Reading a nanobody's interface with thioredoxin, one substitution at a time

The target is a thioredoxin from Flavobacteriaceae bacterium TMED42, a small protein of the family that reduces disulfide bonds through a Trp-Cys-Gly-Pro-Cys motif. The binder is a nanobody, a single antibody domain that reaches its target largely through loops. Both structures and binding effects here are computed, not measured, and they could be wrong.

Target sequence: MKTAKYFSASWCGPCKMFKPVVQELINEGHSIEMIDVDENQELAQQYSIMSIPALVFEDDGKVVDSLLGATTKEDLVQRLS

Starting binder sequence: QVQLQESGGGLVQSGGSLRLSCAASRNISILSINGWYRQAPGNQRELVASISSDGITNYVDSVKGRFTISRDIAENTVYLQMNSLNPEDTAVYYCKGEEPLVDSVTFYWGKGTQVTVSS

Backbone model:
Amino acid sequence: MKTAKYFSASWCGPCKMFKPVVQELINEGHSIEMIDVDENQELAQQYSIMSIPALVFEDDGKVVDSLLGATTKEDLVQRLS
Amino acid sequence: QVQLQESGGGLVQSGGSLRLSCAASRNISILSINGWYRQAPGNQRELVASISSDGITNYVDSVKGRFTISRDIAENTVYLQMNSLNPEDTAVYYCKGEEPLVDSVTFYWGKGTQVTVSS
Repeated sequence: MKTAKYFSASWCGPCKMFKPVVQELINEGHSIEMIDVDENQELAQQYSIMSIPALVFEDDGKVVDSLLGATTKEDLVQRLS
Repeated sequence: QVQLQESGGGLVQSGGSLRLSCAASRNISILSINGWYRQAPGNQRELVASISSDGITNYVDSVKGRFTISRDIAENTVYLQMNSLNPEDTAVYYCKGEEPLVDSVTFYWGKGTQVTVSS
């Protein structure tokens, strides 16, 4: 099962701009978990997240790809397909 | 590889004072050390105080009037002056730094310094 983790924080300007795109995909039924790095420091460390926004793509719970920074909705849909 | 180092933690009696310091392992001018957070056992890490590039400060309500965040630009060091400490202030205190990029922000946490306030 294809899923993603979206790492962000409220103080992150680029994250705020990208969030509507991520929320739209969630609303369309894609499995994306929004993770605030300030509230989930241990998880962010496990995934070695040092820059945000970041997406980690998983298949059956195993990391298969990652993305640093924003991208298009079309790119995200393709990575989740 | 940049690391943030906190210092100044320790054991203090209720009503006492401590001054925390945070500096980067390398002097990097684009790195902005801008906040102090704390984490008590069993709780999430929470913001305590922040200071913007323009020097605007913000505090969580529970520390207003007791804690003061300040910055020494020449030393690229951020401080947290903690007065009138009470046992509820007991936590590991972490500083955070930010390095803005084009479409992202790189962030750095310190390793933390323990503050313990005895009754």

Residues are numbered sequentially along each chain. The site on the target is built mostly from loops. Trp11, Cys12 and Pro14 of the motif lie on one side, the stretch from Ile49 to Pro53 runs through the middle, and Leu68, Gly69 and Ala70 form another edge. It is largely a greasy surface, with exposed backbone that can take hydrogen bonds.

The starting binder meets this surface mainly with CDR3, its third variable loop. Binder Phe107 lies against Trp11, Val37 and the Ile49 to Ile52 stretch, and its backbone bonds to that of Met50. Binder Val105 touches Trp11 and Pro14, and its backbone pairs with Ile52. Thr106 hydrogen-bonds to Ser51, Ser104 rests on Leu68, and Lys96 and Glu98 both contact Trp11. From the framework, Arg45 and Trp109 touch Gln41. Each variant below is built on the best design so far and compared with it.

How would binding to the target shift if the binder took on Thr106Val and Phe107Tyr together?

Prediction: It would probably not shift, so the starting design remains the best design so far. Thr106 hydrogen-bonds to target Ser51, while Val106 makes only slight contact with Met50 and Ser51. Tyr107 keeps most of the contacts of Phe107, and its side chain adds a hydrogen bond to the backbone of Ile49. Perhaps the polar contact gained at 107 offsets the one lost at 106, though the pair cannot show this.

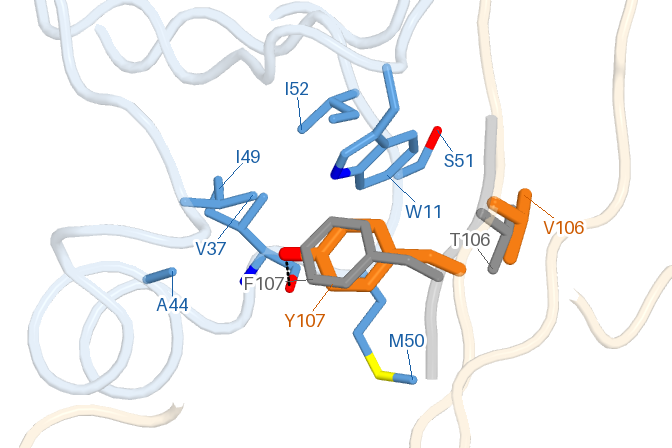
Close-up of Thr106Val and Phe107Tyr, old side chains gray and new ones orange, with target residues including Trp11, Ile49, Met50 and Ser51 in blue. Only one of the repeated predictions is pictured each time, with dashes for its possible hydrogen bonds; a bond that most other predictions lack is treated as absent in the text.

Does Ser104Leu make the binder–target association less stable?

Prediction: No, stability is about the same, and Ser104 stays. This CDR3 residue sits over target Leu68, and both the small polar serine and the larger, greasy leucine touch it. Leucine would be expected to suit a leucine neighbor, but the added bulk reaches no further target residue, which may be why nothing is gained.

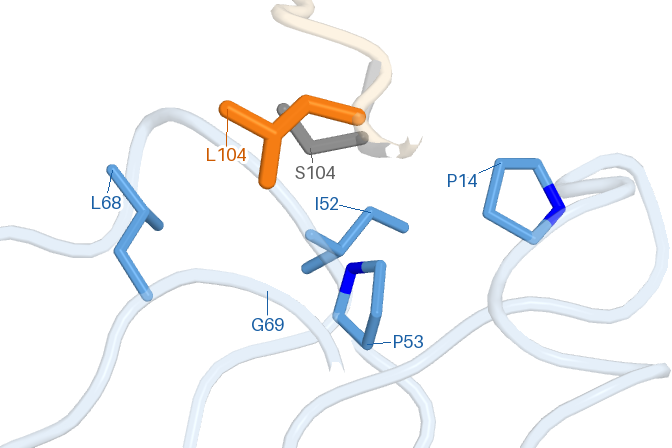
Close-up of Ser104Leu near target Pro14, Ile52, Pro53, Leu68 and Gly69.

Could Val105Ile cost the binder some of its grip on the target?

Prediction: No, the grip stays roughly as before, and Val105 is kept. Isoleucine holds on to Trp11 and Pro14, preserves the backbone pairing with Ile52, and adds contact with Cys12. The two side chains are alike in being branched and greasy, so the swap is probably too mild to matter much.

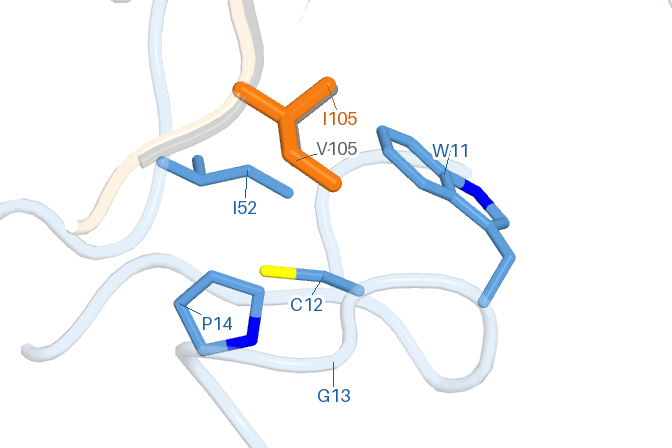
Close-up of Val105Ile near target Trp11, Cys12, Gly13, Pro14 and Ile52.

How would binding shift if the binder took on Lys96Leu and Asp103Gln together?

Prediction: It would likely weaken, and the variant is set aside. In the best design so far, Lys96 lies against Trp11, while Asp103 only grazes Pro14, Pro53, Gly69 and Ala70. The model cannot place the variant reliably, so there are no new contacts to read. Leucine does remove the positive charge and some of the length of Lys96, which may hurt, but the two substitutions were not separated here.

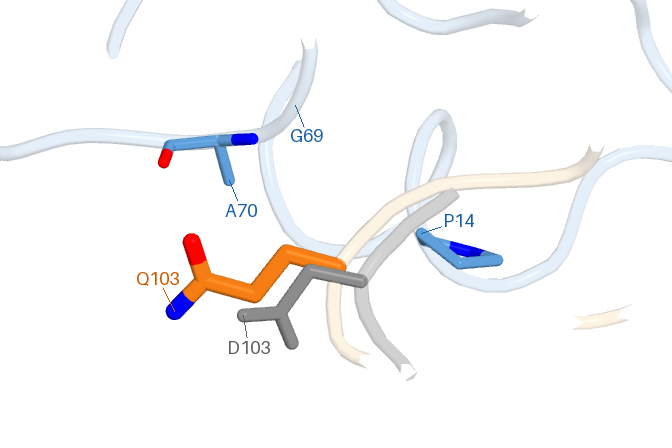
Close-up of Asp103Gln near target Pro14, Gly69 and Ala70.

Does Asp103Ser make the binder–target association less stable?

Prediction: No, stability is about the same, and Asp103 remains. The aspartate makes only glancing contact with the target. Serine is smaller and uncharged, and in its model the backbone at 103 pairs with the backbone of Ala70. That bond brings no clear predicted benefit, perhaps because so short a side chain adds little contact of its own.

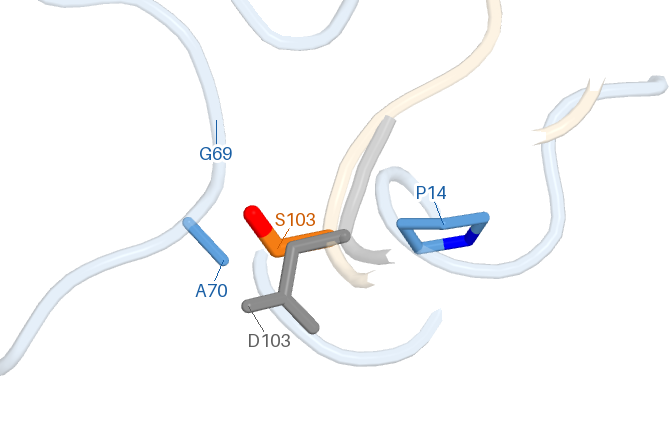
Close-up of Asp103Ser near target Pro14, Gly69 and Ala70.

Could Ser104Glu and Phe107Tyr together cost the binder some of its grip?

Prediction: No, the grip stays about as it was, and neither substitution is carried forward. Glu104 still touches Leu68, as Ser104 did. Tyr107 gives up side-chain contact with Ile49 and Ser51 but gains a hydrogen bond to the backbone of Ile49, and its own backbone bond to Met50 survives. These small losses and gains may roughly cancel.

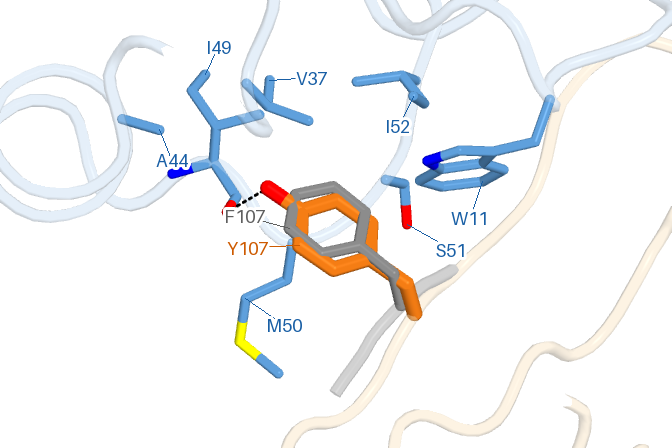
Close-up of Phe107Tyr near target Trp11, Val37, Ala44, Ile49, Met50, Ser51 and Ile52.

How would binding shift if the binder took on Val105Met and Phe107Val?

Prediction: It would likely weaken, so the best design so far is unchanged. Val105 and Phe107 are neighbors in the part of the loop that covers Trp11 and the Ile49 to Ile52 stretch. No trustworthy placement comes out for the variant, so its contacts cannot be compared. Valine is much smaller than phenylalanine and has no aromatic ring, which may leave this surface poorly covered, but Val105Met could share the blame.

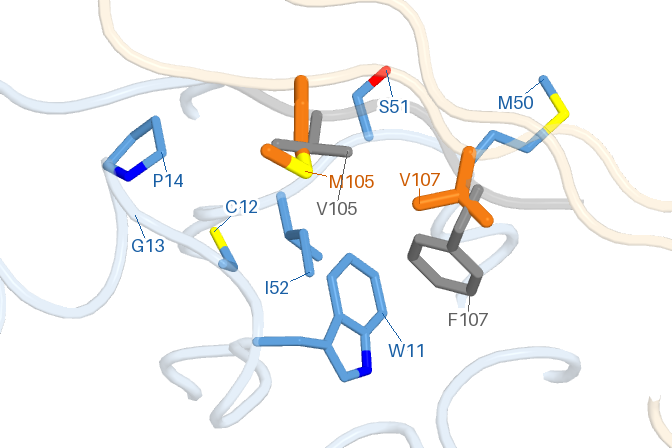
Close-up of Val105Met and Phe107Val near target Trp11, Cys12, Gly13, Pro14, Met50, Ser51 and Ile52.

Does Asp103Lys make the binder–target association less stable?

Prediction: No, the association becomes more stable, and Lys103 is carried forward. Where Asp103 made only light contact, Lys103 lies firmly against Gly69 and Ala70, and its backbone pairs with that of Ala70. Elsewhere, the side chain of binder Gln44 picks up a hydrogen bond to the backbone of target Glu39. The longer lysine side chain probably helps by covering more of the Gly69 and Ala70 edge.

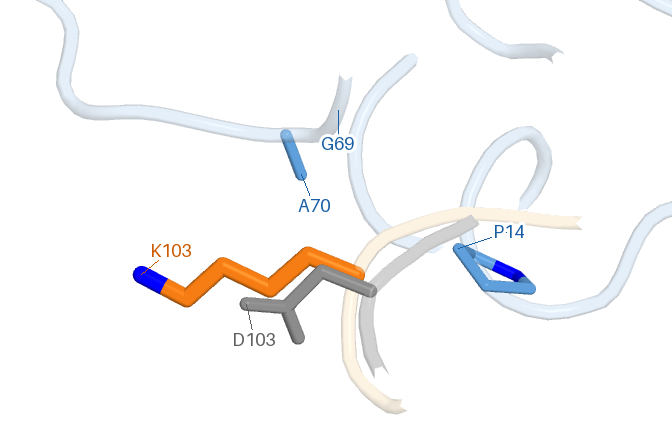
Close-up of Asp103Lys near target Pro14, Gly69 and Ala70.

Could Thr106Ser, now tested alongside Lys103, cost the binder some of its grip?

Prediction: No, the grip stays about the same, and Thr106 is retained for now. Serine keeps the hydrogen bond to Ser51, since it carries the same hydroxyl group as threonine and lacks only a methyl. The neighboring Phe107 loses its contact with Val37, but this does not register as a clear change.

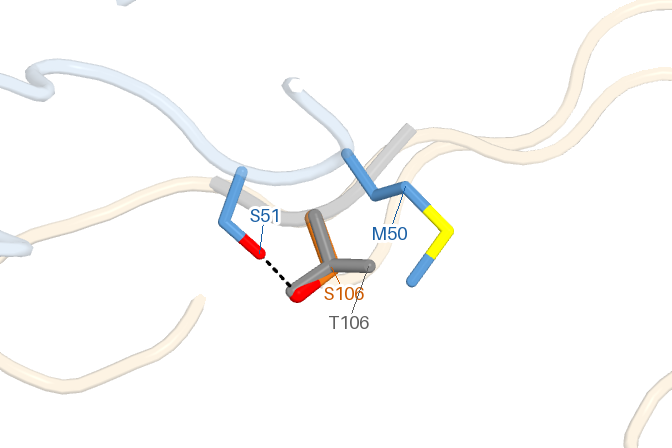
Close-up of Thr106Ser near target Met50 and Ser51.

How would binding shift if the binder took on Thr106Ser and Phe107Tyr together?

Prediction: It would probably strengthen, and both substitutions join the best design so far. Ser106 keeps the hydrogen bond to Ser51. Tyr107 touches fewer residues than Phe107 did, mainly Trp11, Met50 and Ile52, but its side chain bonds to the backbone of Ile49 while its backbone still bonds to Met50. Because Thr106Ser alone made no clear difference, the tyrosine hydroxyl is a reasonable suspect for the gain, though Phe107Tyr was not tested alone.

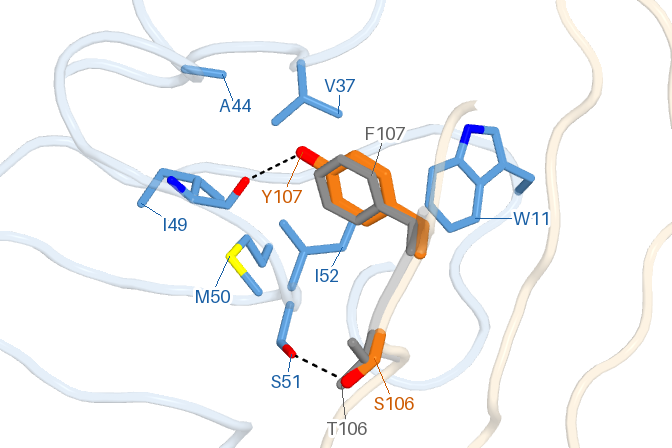
Close-up of Thr106Ser and Phe107Tyr near target Trp11, Val37, Ala44, Ile49, Met50, Ser51 and Ile52.

Does pairing Val105Ile with Tyr107Leu make the association less stable?

Prediction: Yes, the association becomes far less stable, and the pair is dropped. Ile105 keeps the contacts of Val105 and adds Cys12. Leu107 holds only Trp11 and the backbone bond to Met50, losing side-chain contact with Met50 and Ile52 and the hydrogen bond to Ile49. Leucine has neither an aromatic ring nor a hydroxyl, so it is the likelier source of the drop, especially as Val105Ile alone was close to neutral in the earlier background.

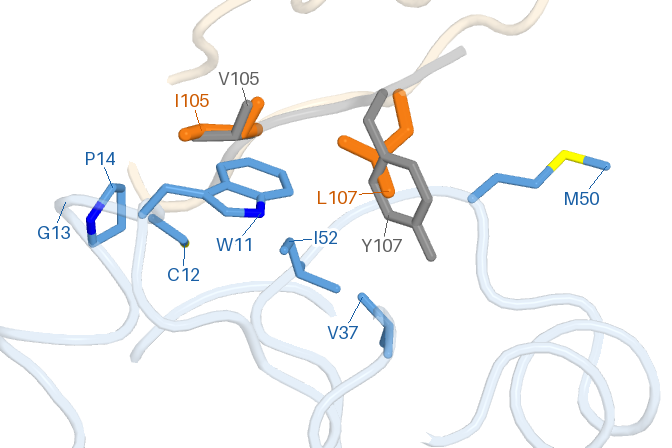
Close-up of Val105Ile and Tyr107Leu near target Trp11, Cys12, Gly13, Pro14, Val37, Met50 and Ile52.

Could Val105Leu cost the binder some of its grip on the target?

Prediction: No, the grip stays much as before, and Val105 is kept. Leu105 retains Trp11 and the backbone pairing with Ile52, but trades contact with Pro14 for contact with Cys12. Binder Lys96 also gains contact with Trp11. Leucine is another compact, greasy side chain, which may be why this spot tolerates it.

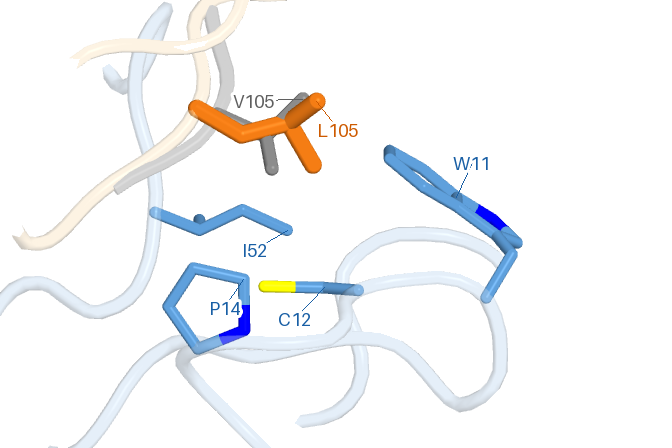
Close-up of Val105Leu near target Trp11, Cys12, Pro14 and Ile52.

How would binding shift if the binder took on Ile33Arg and Leu101Phe?

Prediction: It would probably strengthen by a large margin, and both substitutions are carried forward. The contacts do not explain why. Position 33, in CDR1, has no steady contact with the target before or after. Position 101, in CDR3, goes from none to a faint brush with Pro14. Val105 also gains contact with Cys12. An indirect effect on the shape of the loops is possible, but nothing here establishes it or divides the credit between the two.

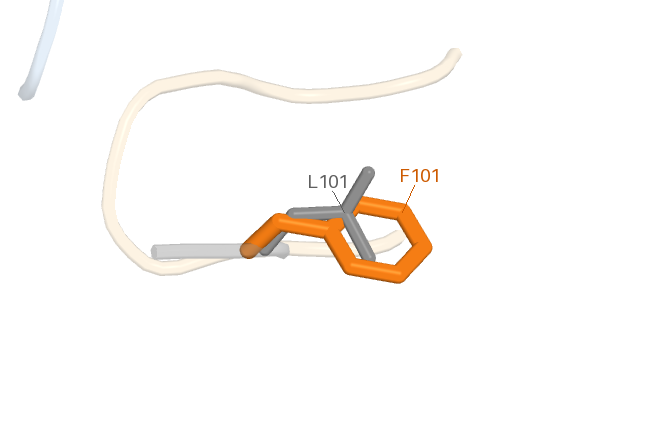
Close-up of Leu101Phe, with no target residue close enough to be drawn.

Does Val105Met make the binder–target association less stable?

Prediction: Yes, the association becomes far less stable, and Val105 stays. Methionine keeps Trp11, Cys12 and the backbone pairing with Ile52, but loses Pro14. That loss alone is a weak explanation, since Val105Leu also gave up Pro14 without a clear penalty. Methionine is unbranched and more flexible than valine, isoleucine or leucine, so holding it still may cost more.

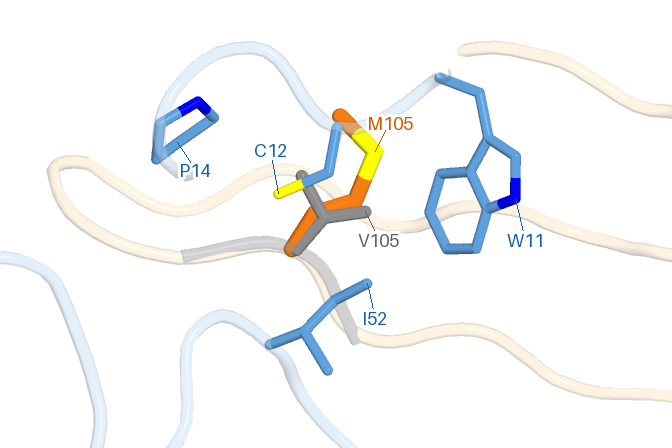
Close-up of Val105Met near target Trp11, Cys12, Pro14 and Ile52.

Could Ser106Ile and Tyr107Val together cost the binder some of its grip?

Prediction: Yes, the grip loosens greatly, and neither substitution is kept. Ile106 touches Ser51 but no longer hydrogen-bonds to it. Val107 keeps only its backbone bond to Met50, losing every side-chain contact of Tyr107 and the bond to Ile49. Lys103 also lets go of Gly69, and Val105 of Cys12. The small valine probably leaves much of the surface uncovered, though Ser106Ile may contribute.

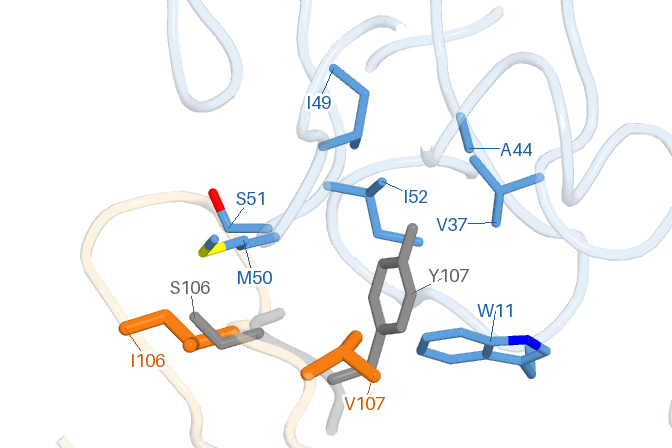
Close-up of Ser106Ile and Tyr107Val near target Trp11, Val37, Ala44, Ile49, Met50, Ser51 and Ile52.

How would binding shift if the binder took on Tyr107His?

Prediction: It would likely weaken by a large margin, and Tyr107 stays. This substitution was made alone, so the predicted loss belongs to position 107. The model gives no dependable placement, which leaves the new contacts unknown. Histidine has a ring, but a smaller and more polar one than tyrosine, and it may suit the greasy surface around Trp11, Met50 and Ile52 less well.

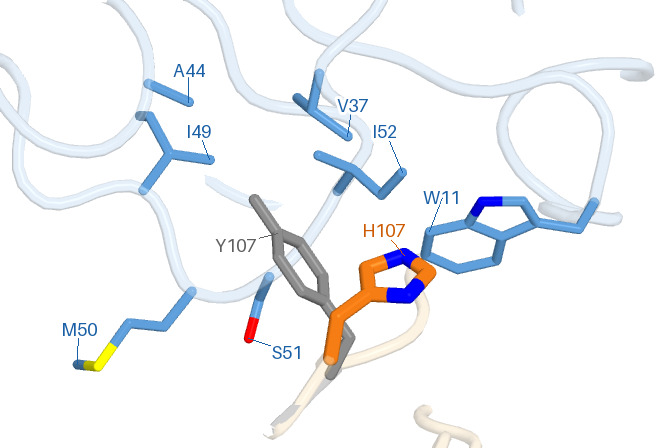
Close-up of Tyr107His, laid onto the earlier design's pose, near target Trp11, Val37, Ala44, Ile49, Met50, Ser51 and Ile52.

Does combining Glu98Pro with Ser104Thr make the association less stable?

Prediction: Yes, the association becomes far less stable, and the best design so far stands. Glu98 lies against Trp11, while Ser104 now only skims Pro14, Ile52, Pro53, Leu68 and Gly69. The variant has no reliable modelled placement. Proline stiffens the backbone and lacks glutamate's longer, charged side chain, so it may be the more disruptive change, but the two were not tested apart.

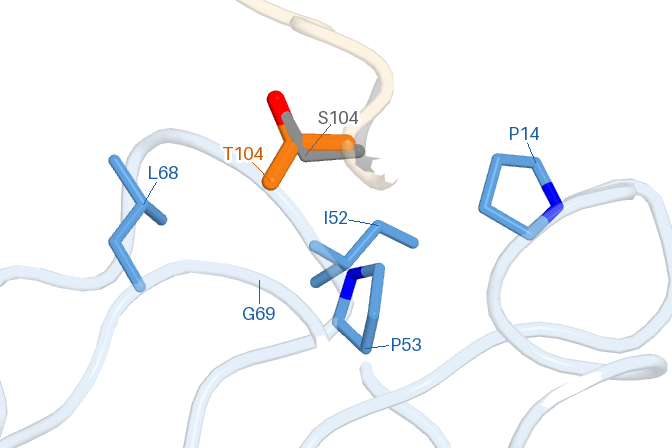
Close-up of Ser104Thr near target Pro14, Ile52, Pro53, Leu68 and Gly69.

The overall best design therefore carries Ile33Arg, Leu101Phe, Asp103Lys, Thr106Ser and Phe107Tyr, and it is predicted to bind far better than the starting design.

Best binder sequence: QVQLQESGGGLVQSGGSLRLSCAASRNISILSRNGWYRQAPGNQRELVASISSDGITNYVDSVKGRFTISRDIAENTVYLQMNSLNPEDTAVYYCKGEEPFVKSVSYYWGKGTQVTVSS

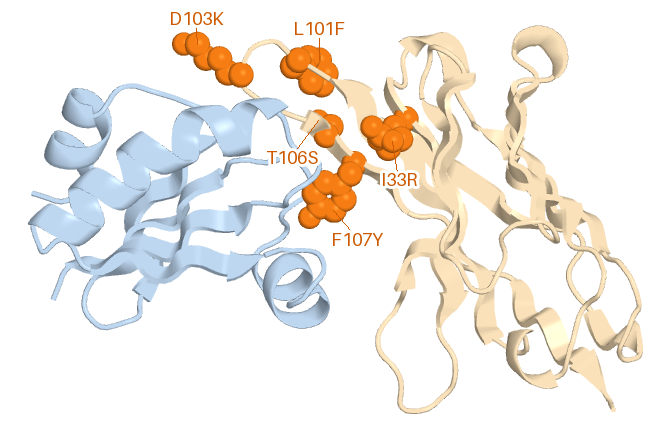
The whole complex, with the target in pale blue, the binder in pale orange, and the side chains that differ from the start shown as orange spheres.

What does this target want from a binder? The predictions favor a CDR3 that covers Trp11 and the Ile49 to Ile52 stretch while bonding to the exposed backbone. Position 107 looks most demanding. It favors a large aromatic side chain, and tyrosine can add a bond to the backbone of Ile49. Histidine alone is predicted to be very costly, and leucine and valine appeared only in pairs that lost ground. Position 105 favors a compact, branched, greasy side chain: valine, isoleucine and leucine look similar, while methionine is best avoided.

At 103, lysine is favored for its reach along Gly69 and Ala70, whereas serine brought no clear change from aspartate. At 106, a small hydroxyl side chain keeps the bond to Ser51. Valine and isoleucine lose that bond, but both were tested only beside changes at 107, so the cost is uncertain. Position 104 looks tolerant, since leucine alone made no clear difference and glutamate did none in a pair.

Lys96 and Glu98 both touch Trp11 and are sensible to keep, although their replacements were tried only in losing pairs. Arg33 and Phe101 came with a large predicted gain that the contacts leave unexplained, so they are better kept together than turned into a rule.